Designing a helical minibinder for a Rubripirellula DUF58 protein

This site on a DUF58 domain-containing protein from Rubripirellula posed a mixed chemical problem. Aromatic rings, which favor nonpolar cover, lay among arginines and acidic residues, which need water or polar partners. A binder had to accommodate both on a surface built from helix, strand and loop.

Target sequence: MWFLLIPIAWLLVSFSLARMSGWAQLSKRYACREFAADETGRFRTATFGPIQYHSSLTFGVNNDGLQIAMPFLFRLGHPPLVVPWAEMHRIELDNRLYSHRVKVSFGKPAIVRATLPGWVRYRMPIEIRPH

Starting binder: SAFLRFMQRVERGLEGDVRDLERVLRRMRERGEDVEAVEEELRATKAMLRQVRRSVRYLEREEAAQ

This is the structural model for those sequences.
Amino acid sequence: MWFLLIPIAWLLVSFSLARMSGWAQLSKRYACREFAADETGRFRTATFGPIQYHSSLTFGVNNDGLQIAMPFLFRLGHPPLVVPWAEMHRIELDNRLYSHRVKVSFGKPAIVRATLPGWVRYRMPIEIRPH
Amino acid sequence: SAFLRFMQRVERGLEGDVRDLERVLRRMRERGEDVEAVEEELRATKAMLRQVRRSVRYLEREEAAQ
Repeated sequence: MWFLLIPIAWLLVSFSLARMSGWAQLSKRYACREFAADETGRFRTATFGPIQYHSSLTFGVNNDGLQIAMPFLFRLGHPPLVVPWAEMHRIELDNRLYSHRVKVSFGKPAIVRATLPGWVRYRMPIEIRPH
Repeated sequence: SAFLRFMQRVERGLEGDVRDLERVLRRMRERGEDVEAVEEELRATKAMLRQVRRSVRYLEREEAAQ
């Protein structure tokens, strides 16, 4: 009986995080499973708005855009996203003391501002790539 | 030793960054692209990782000695 409360609570938390992070809003436009990545990085950390996802995200990049995905069990509430590079703006390099990160705004008009692993920028078109 | 745990997290993050940059560098070389910027970033990241590793190893020895 009580065992059912744990999965229900998990789903409520997962969907709440998705709304707080802007992932739910992004998914309305950018939810997509199809992506042929040239490069992939697994178990990476990124920040979406006020929410930091620790060591859980998979990033894929190609000439057309960026794929962002959660592990299978967490995809309820967090469907995989594919965001074209053209849908990103205010792209800045964040040169914190220990590592390079890329800050971007997704969507036109902006849906959320995110901080991504710095390496994803190397597949961005040269015109929008931060220094 | 919250500081040691913090530094260990920094170390692991930098190791991940090095792996990602090496993968990016390899793929850019395969495509014949200019790799100068990636090579410079990789070199700088490896240098930072060396500094952090030295600090982490020192702190680990200090903690083990207690």

The binder's first helix lay against target R44, W119 and E39, its second reached target H100 and R121, and both touched target Y98 and Y122. All structures and effects below came from computational prediction, and none was measured. Each mutant was built on, and compared with, the best design so far, called the incumbent. Swaps always refer to binder residues.

1. D17→E lengthened a first-helix acid that formed a salt bridge with target R101. The swap was predicted to weaken binding, and the starting design remained the incumbent. No reliable pose emerged. Since the charge was unchanged, the extra methylene may have placed the carboxylate poorly.

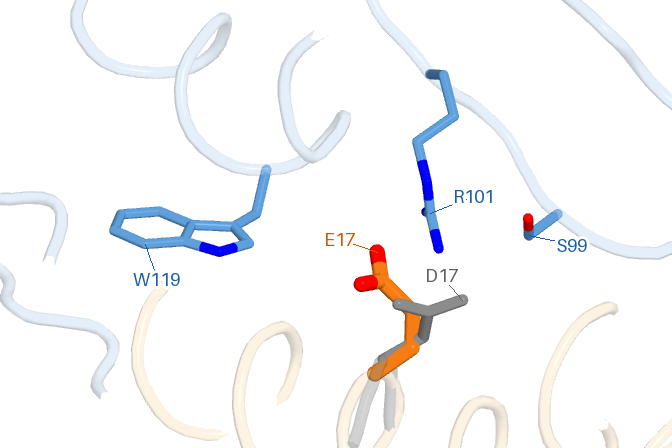
D17→E overlaid on the earlier pose near target S99, R101 and W119, with the old side chain gray, the new one orange and target residues blue. Here and below, any dashes link polar atoms that lie close in one sampled model; the description keeps to bonds found in a majority of the models.

2. V38→A and E41→P altered the second helix. V38 rested against target Y122, while E41 touched target H100, paired with R121 and hydrogen-bonded to Y122. The modelled interaction got much weaker, and the pair was dropped. The binder could not be placed with confidence. Proline was a natural suspect, because it removes the charge and lacks the backbone NH that a helix needs, but this mutant could not separate the swaps.

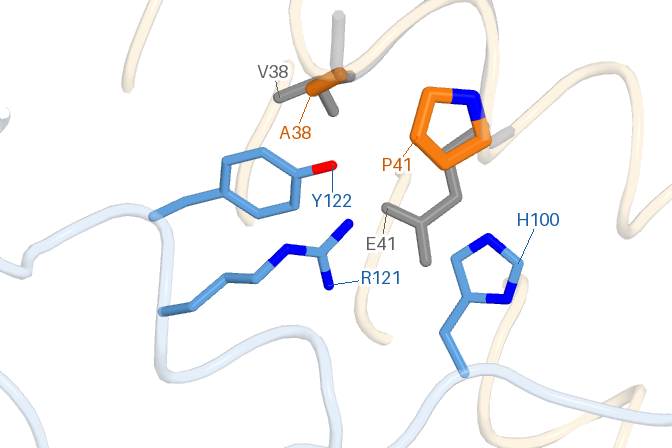
V38→A and E41→P overlaid on the earlier pose beside target H100, R121 and Y122.

3. R23→K exchanged one base for another where the arginine hydrogen-bonded to the backbone of target T40. The swap was predicted to be harmless but no improvement, so the incumbent stayed. Lysine only grazed T40, while the backbone of binder G13 gained a hydrogen bond to target R44. Either the T40 bond mattered little or the new one offset its loss.

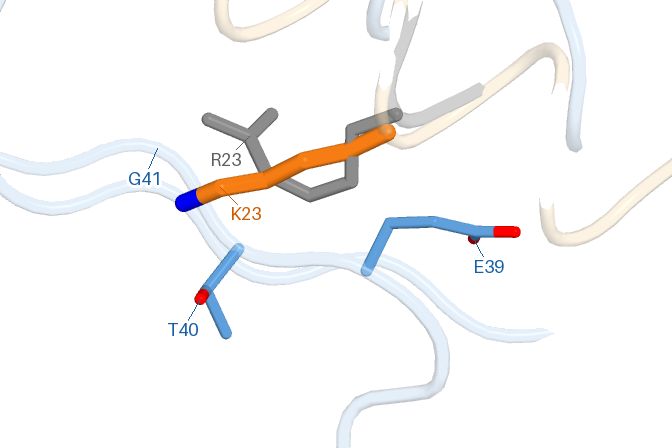
R23→K beside target E39, T40 and G41.

4. E41→P, now alone, replaced the glutamate that engaged target H100, R121 and Y122. It was predicted to diminish binding severely and was rejected. Again the pose was uncertain. Proline was thus sufficient for a loss like that of mutant 2, although lost polar contacts and a distorted helix remained equally possible causes.

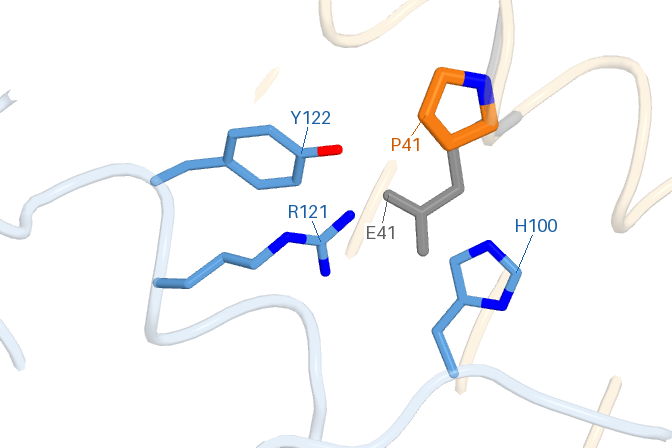
E41→P overlaid on the earlier pose near target H100, R121 and Y122.

5. G16→V and K46→R changed one residue in each helix. The backbone of G16 hydrogen-bonded to target R44, whereas K46 had no lasting contact with the target. Together they were predicted to boost binding, and this mutant became the incumbent. V16 lay against target R44, and R46 still had no consistent partner. Binder R23 traded its bond to target T40 for a salt bridge with E39, binder M28 settled against target Y122, and binder R19 no longer sat close to target R44. Valine plausibly helped by covering part of that arginine and replacing a flexible glycine, but neither swap was tested alone.

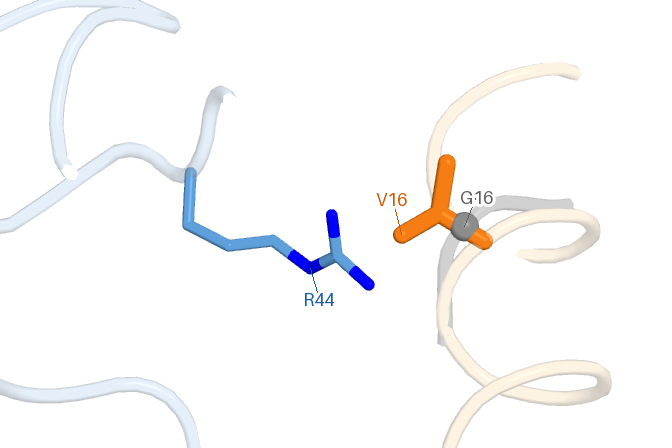
G16→V beside target R44.

6. L14→T and R31→K came next. L14 leaned on target Y98, and R31 formed a salt bridge with target E39 while lying against the like-charged R123. The pair was predicted to be harmful and was not kept. T14 made no lasting contact, K31 retained only the unfavorable proximity to R123, and binder M28 lost touch with target Y122. Less aromatic cover, the missing salt bridge, or both could have accounted for the decline.

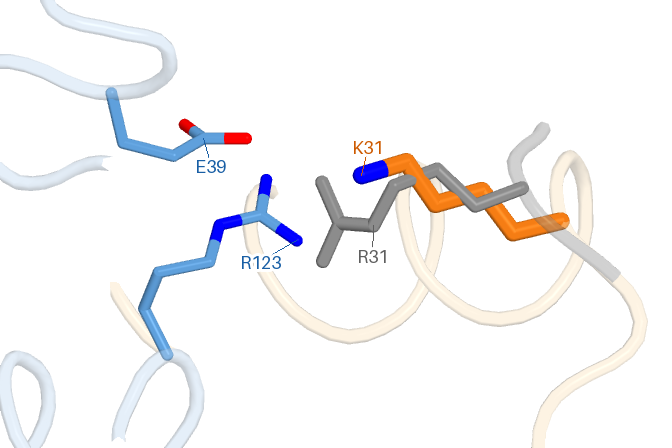
R31→K beside target E39 and R123.

7. R27→P and M28→K replaced first-helix neighbors that rested on target E39 and Y122, respectively. Predicted binding fell sharply, leaving the incumbent in place. With no dependable pose, the reasons were conjectural: proline could have disrupted the helix, and lysine put a charge where a nonpolar side chain had met a ring.

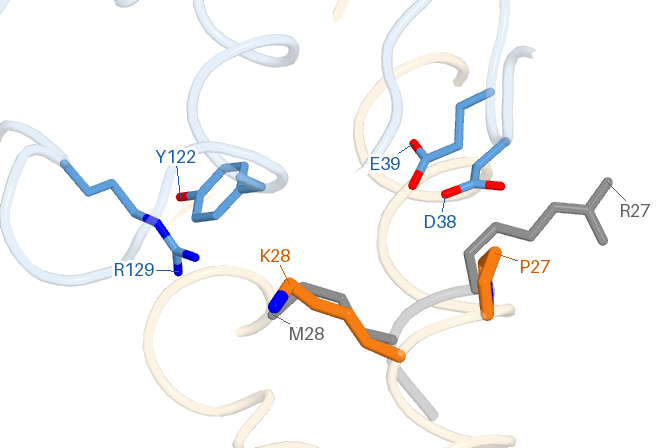
R27→P and M28→K overlaid on the earlier pose near target D38, E39, Y122 and R129.

8. D20→Y and E33→Q each removed a negative charge. D20 paired with target R44 and both touched and hydrogen-bonded to W119, while E33, in the binder's loop, paired with target R123. The modelled interaction became far weaker, and both swaps were discarded. No trustworthy arrangement was found. Neither new residue could form a salt bridge, and tyrosine may also have been too bulky, but their shares of the loss were unknown.

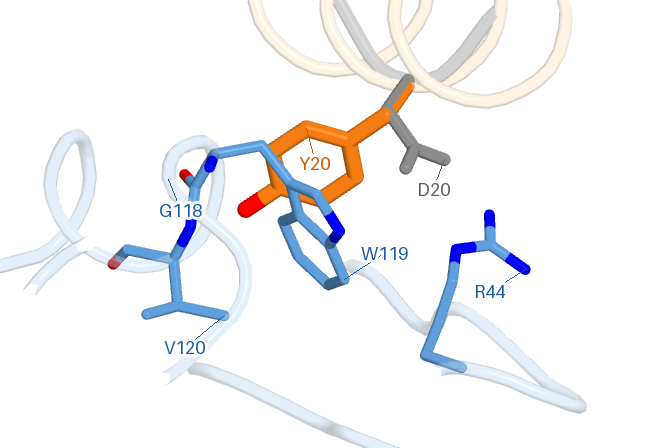
D20→Y overlaid on the earlier pose near target R44, G118, W119 and V120.

9. D17→E returned, this time with E33→V. In this incumbent D17 only brushed target S99, and E33 formed its salt bridge with target R123. The combination was predicted to weaken binding greatly and was set aside. Its pose was unresolved. Glutamate at 17 had already been unfavorable alone, and losing the loop acid may have added to that, though the changed background prevented a clean comparison.

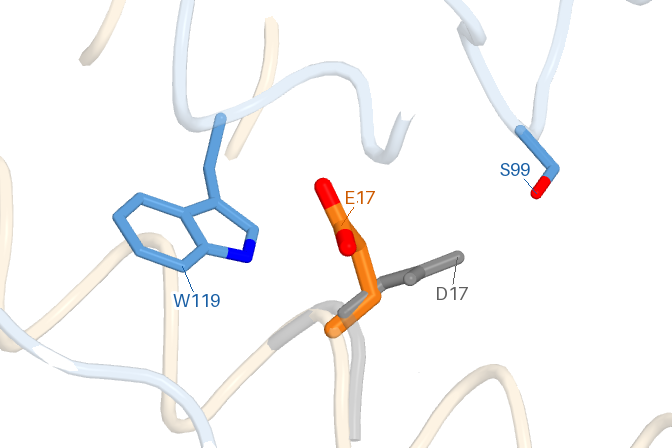
D17→E overlaid on the earlier pose near target S99 and W119.

10. R19→E reversed the charge of a first-helix residue that had no persistent target contact in the incumbent. The swap was predicted to strengthen binding and was carried forward. E19 made only glancing contact with target R44, so direct contacts explained little. Longer-range electrostatics offered a likely reason, since an acid suits the neighborhood of an arginine better than another base does.

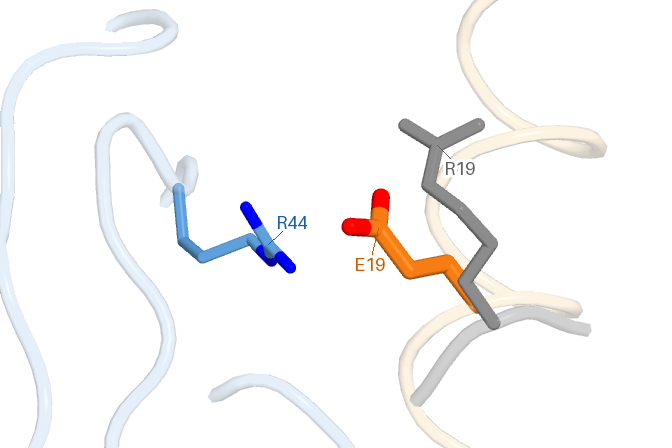
R19→E beside target R44.

11. D20→E and V24→H enlarged side chains a helical turn apart. D20 engaged target R44 and W119, and V24 nestled against W119 and Y122. The pair was predicted to be very harmful, so the incumbent stood. The model gave no firm placement. Glutamate preserved the charge but changed its reach, and histidine brought a polar ring to a nonpolar contact; either might have spoiled the fit around the tryptophan.

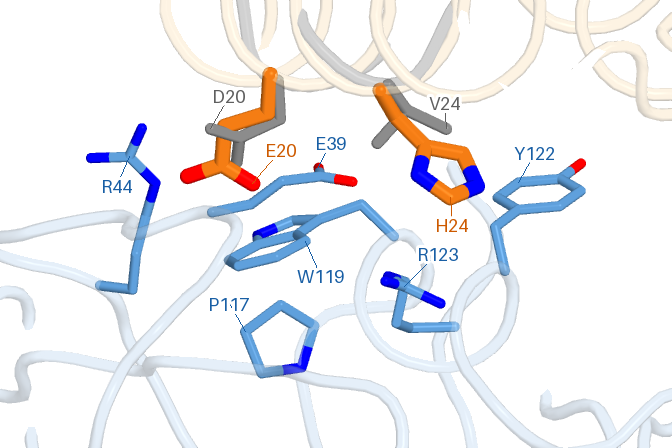
D20→E and V24→H overlaid on the earlier pose near target R44, W119 and Y122.

12. L21→M replaced a first-helix leucine that scarcely reached target Y122. The swap was predicted to diminish binding greatly and was rejected. No convincing pose remained, and so slight an original contact did not explain the loss. Perhaps the branched leucine supported the packing between the binder's own helices.

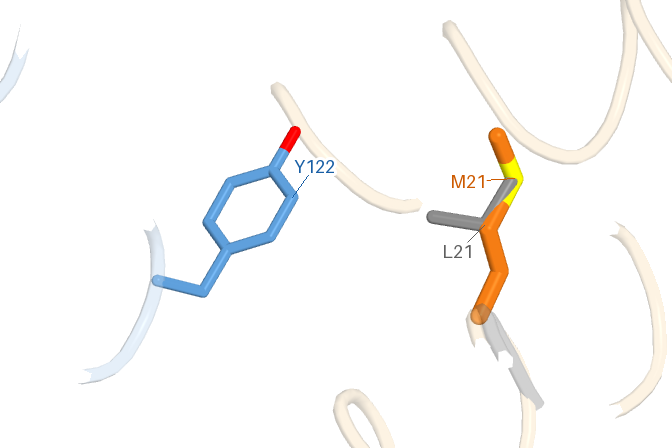
L21→M overlaid on the earlier pose beside target Y122.

13. R27→H and E41→Q altered both helices. R27 lay against target E39, while E41 hydrogen-bonded to target H100 and Y122 and paired with R121. The modelled interaction weakened drastically, and neither swap was retained. The binder's position was again uncertain. Glutamine keeps roughly the shape of glutamate and suits a helix, which hinted that the charge at 41 mattered, but shortening residue 27 could also have been responsible.

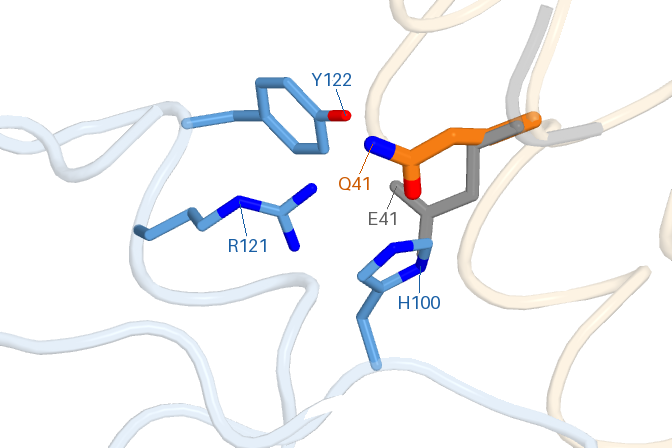
E41→Q overlaid on the earlier pose near target H100, R121 and Y122.

14. V38→L enlarged the second-helix side chain that rested on target Y122. It was predicted to weaken binding by a large margin, and the incumbent was unchanged. Leucine still touched Y122. Binder E33 regained a salt bridge with target R123 that the incumbent lacked, but binder R23 lost its bridge to target E39. These exchanges did not readily explain so large a loss; the added bulk may have shifted the helices out of their best fit.

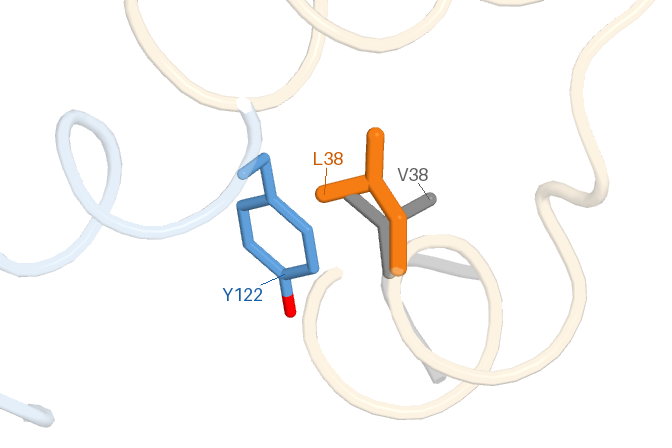
V38→L beside target Y122.

15. D17→Y and E41→Q replaced the aspartate that grazed target S99 and the glutamate that engaged target H100, R121 and Y122. The pair was predicted to be strongly harmful and was dropped. The binder adopted a different pose, with Y17 against target G49, P50 and R113 and hydrogen-bonded to the R113 backbone, and Q41 bonded to the backbone of target I111. Removing both acids probably undermined the original fit, and the new contacts evidently did not compensate.

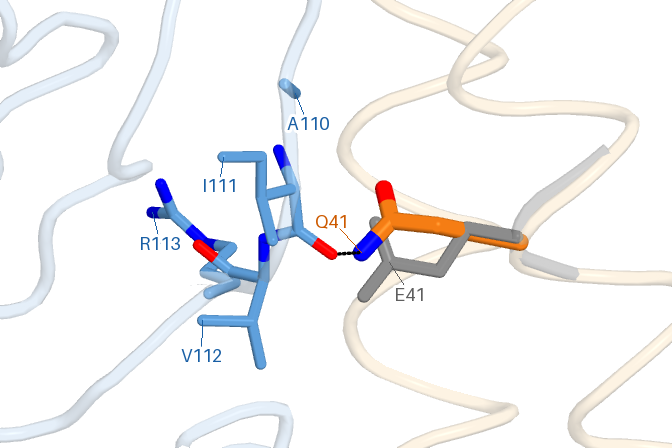
E41→Q near target A110, I111, V112 and R113, with the old binder overlaid on the new pose.

16. V38→A, now alone, shortened the valine that lay against target Y122. The swap was predicted to boost binding, and the mutant became the incumbent. Alanine still touched Y122. Binder D17 pressed against target S99 and recovered its salt bridge with R101, and binder E41 gained a hydrogen bond to the backbone of target H100, although binder V10 left target Y98. Together with the leucine result, this suggested that a small side chain let the binder seat more closely. In mutant 2, proline had probably masked any benefit.

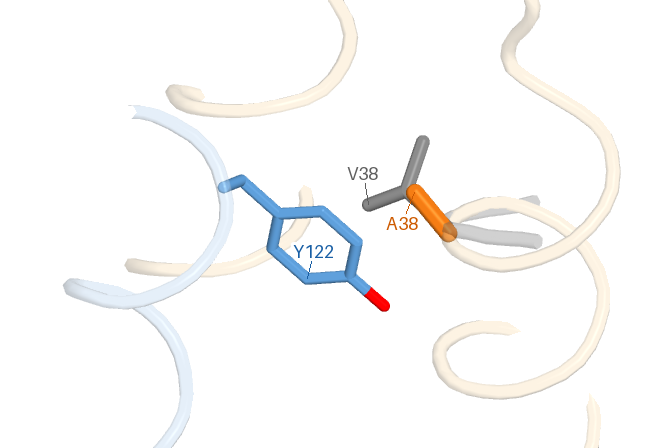
V38→A beside target Y122.

The best design overall was mutant 16, carrying G16→V, R19→E, V38→A and K46→R. It was predicted to bind far more strongly than the starting design, with a confidently modelled interface.

Final binder: SAFLRFMQRVERGLEVDVEDLERVLRRMRERGEDVEAAEEELRATRAMLRQVRRSVRYLEREEAAQ

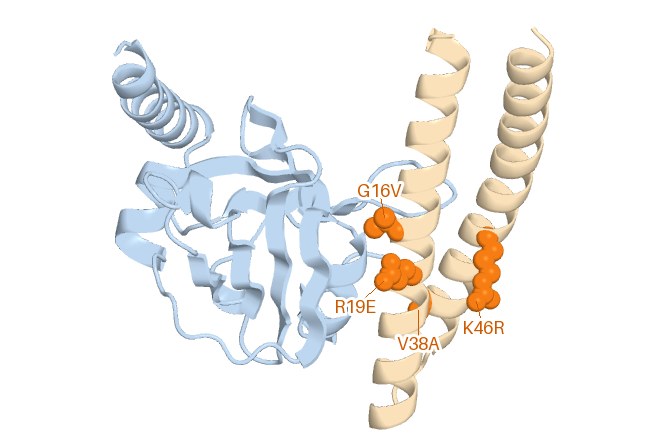
The whole final complex, with the target pale blue, the binder pale orange and side chains that differ from the start shown as orange spheres.

The predictions favored a binder with well-placed acids facing the target's arginines: D17 at R101 and S99, D20 at R44 and W119, and E41 at R121, H100 and Y122. An acid was also preferred to arginine at binder position 19. Target E39 was met by bases, binder R23, R27 and R31. Nonpolar side chains covered the rings, with binder L14, A44 and M48 on target Y98, V24 on W119 and Y122, and M28 and a small A38 on Y122. Binder V16 rested on target R44, and T45 bonded to the backbone of target S99. Several of these preferences rested on paired swaps or modelled contacts alone.

The clearest things to avoid, according to the predictions, were proline at binder position 41, extra bulk at 38, a longer acid at 17 and methionine in place of L21. Every mutant that altered D20 or E41 also fared much worse. Matching charge or hydrophobicity appeared insufficient at this site unless the side chain's length and shape matched too.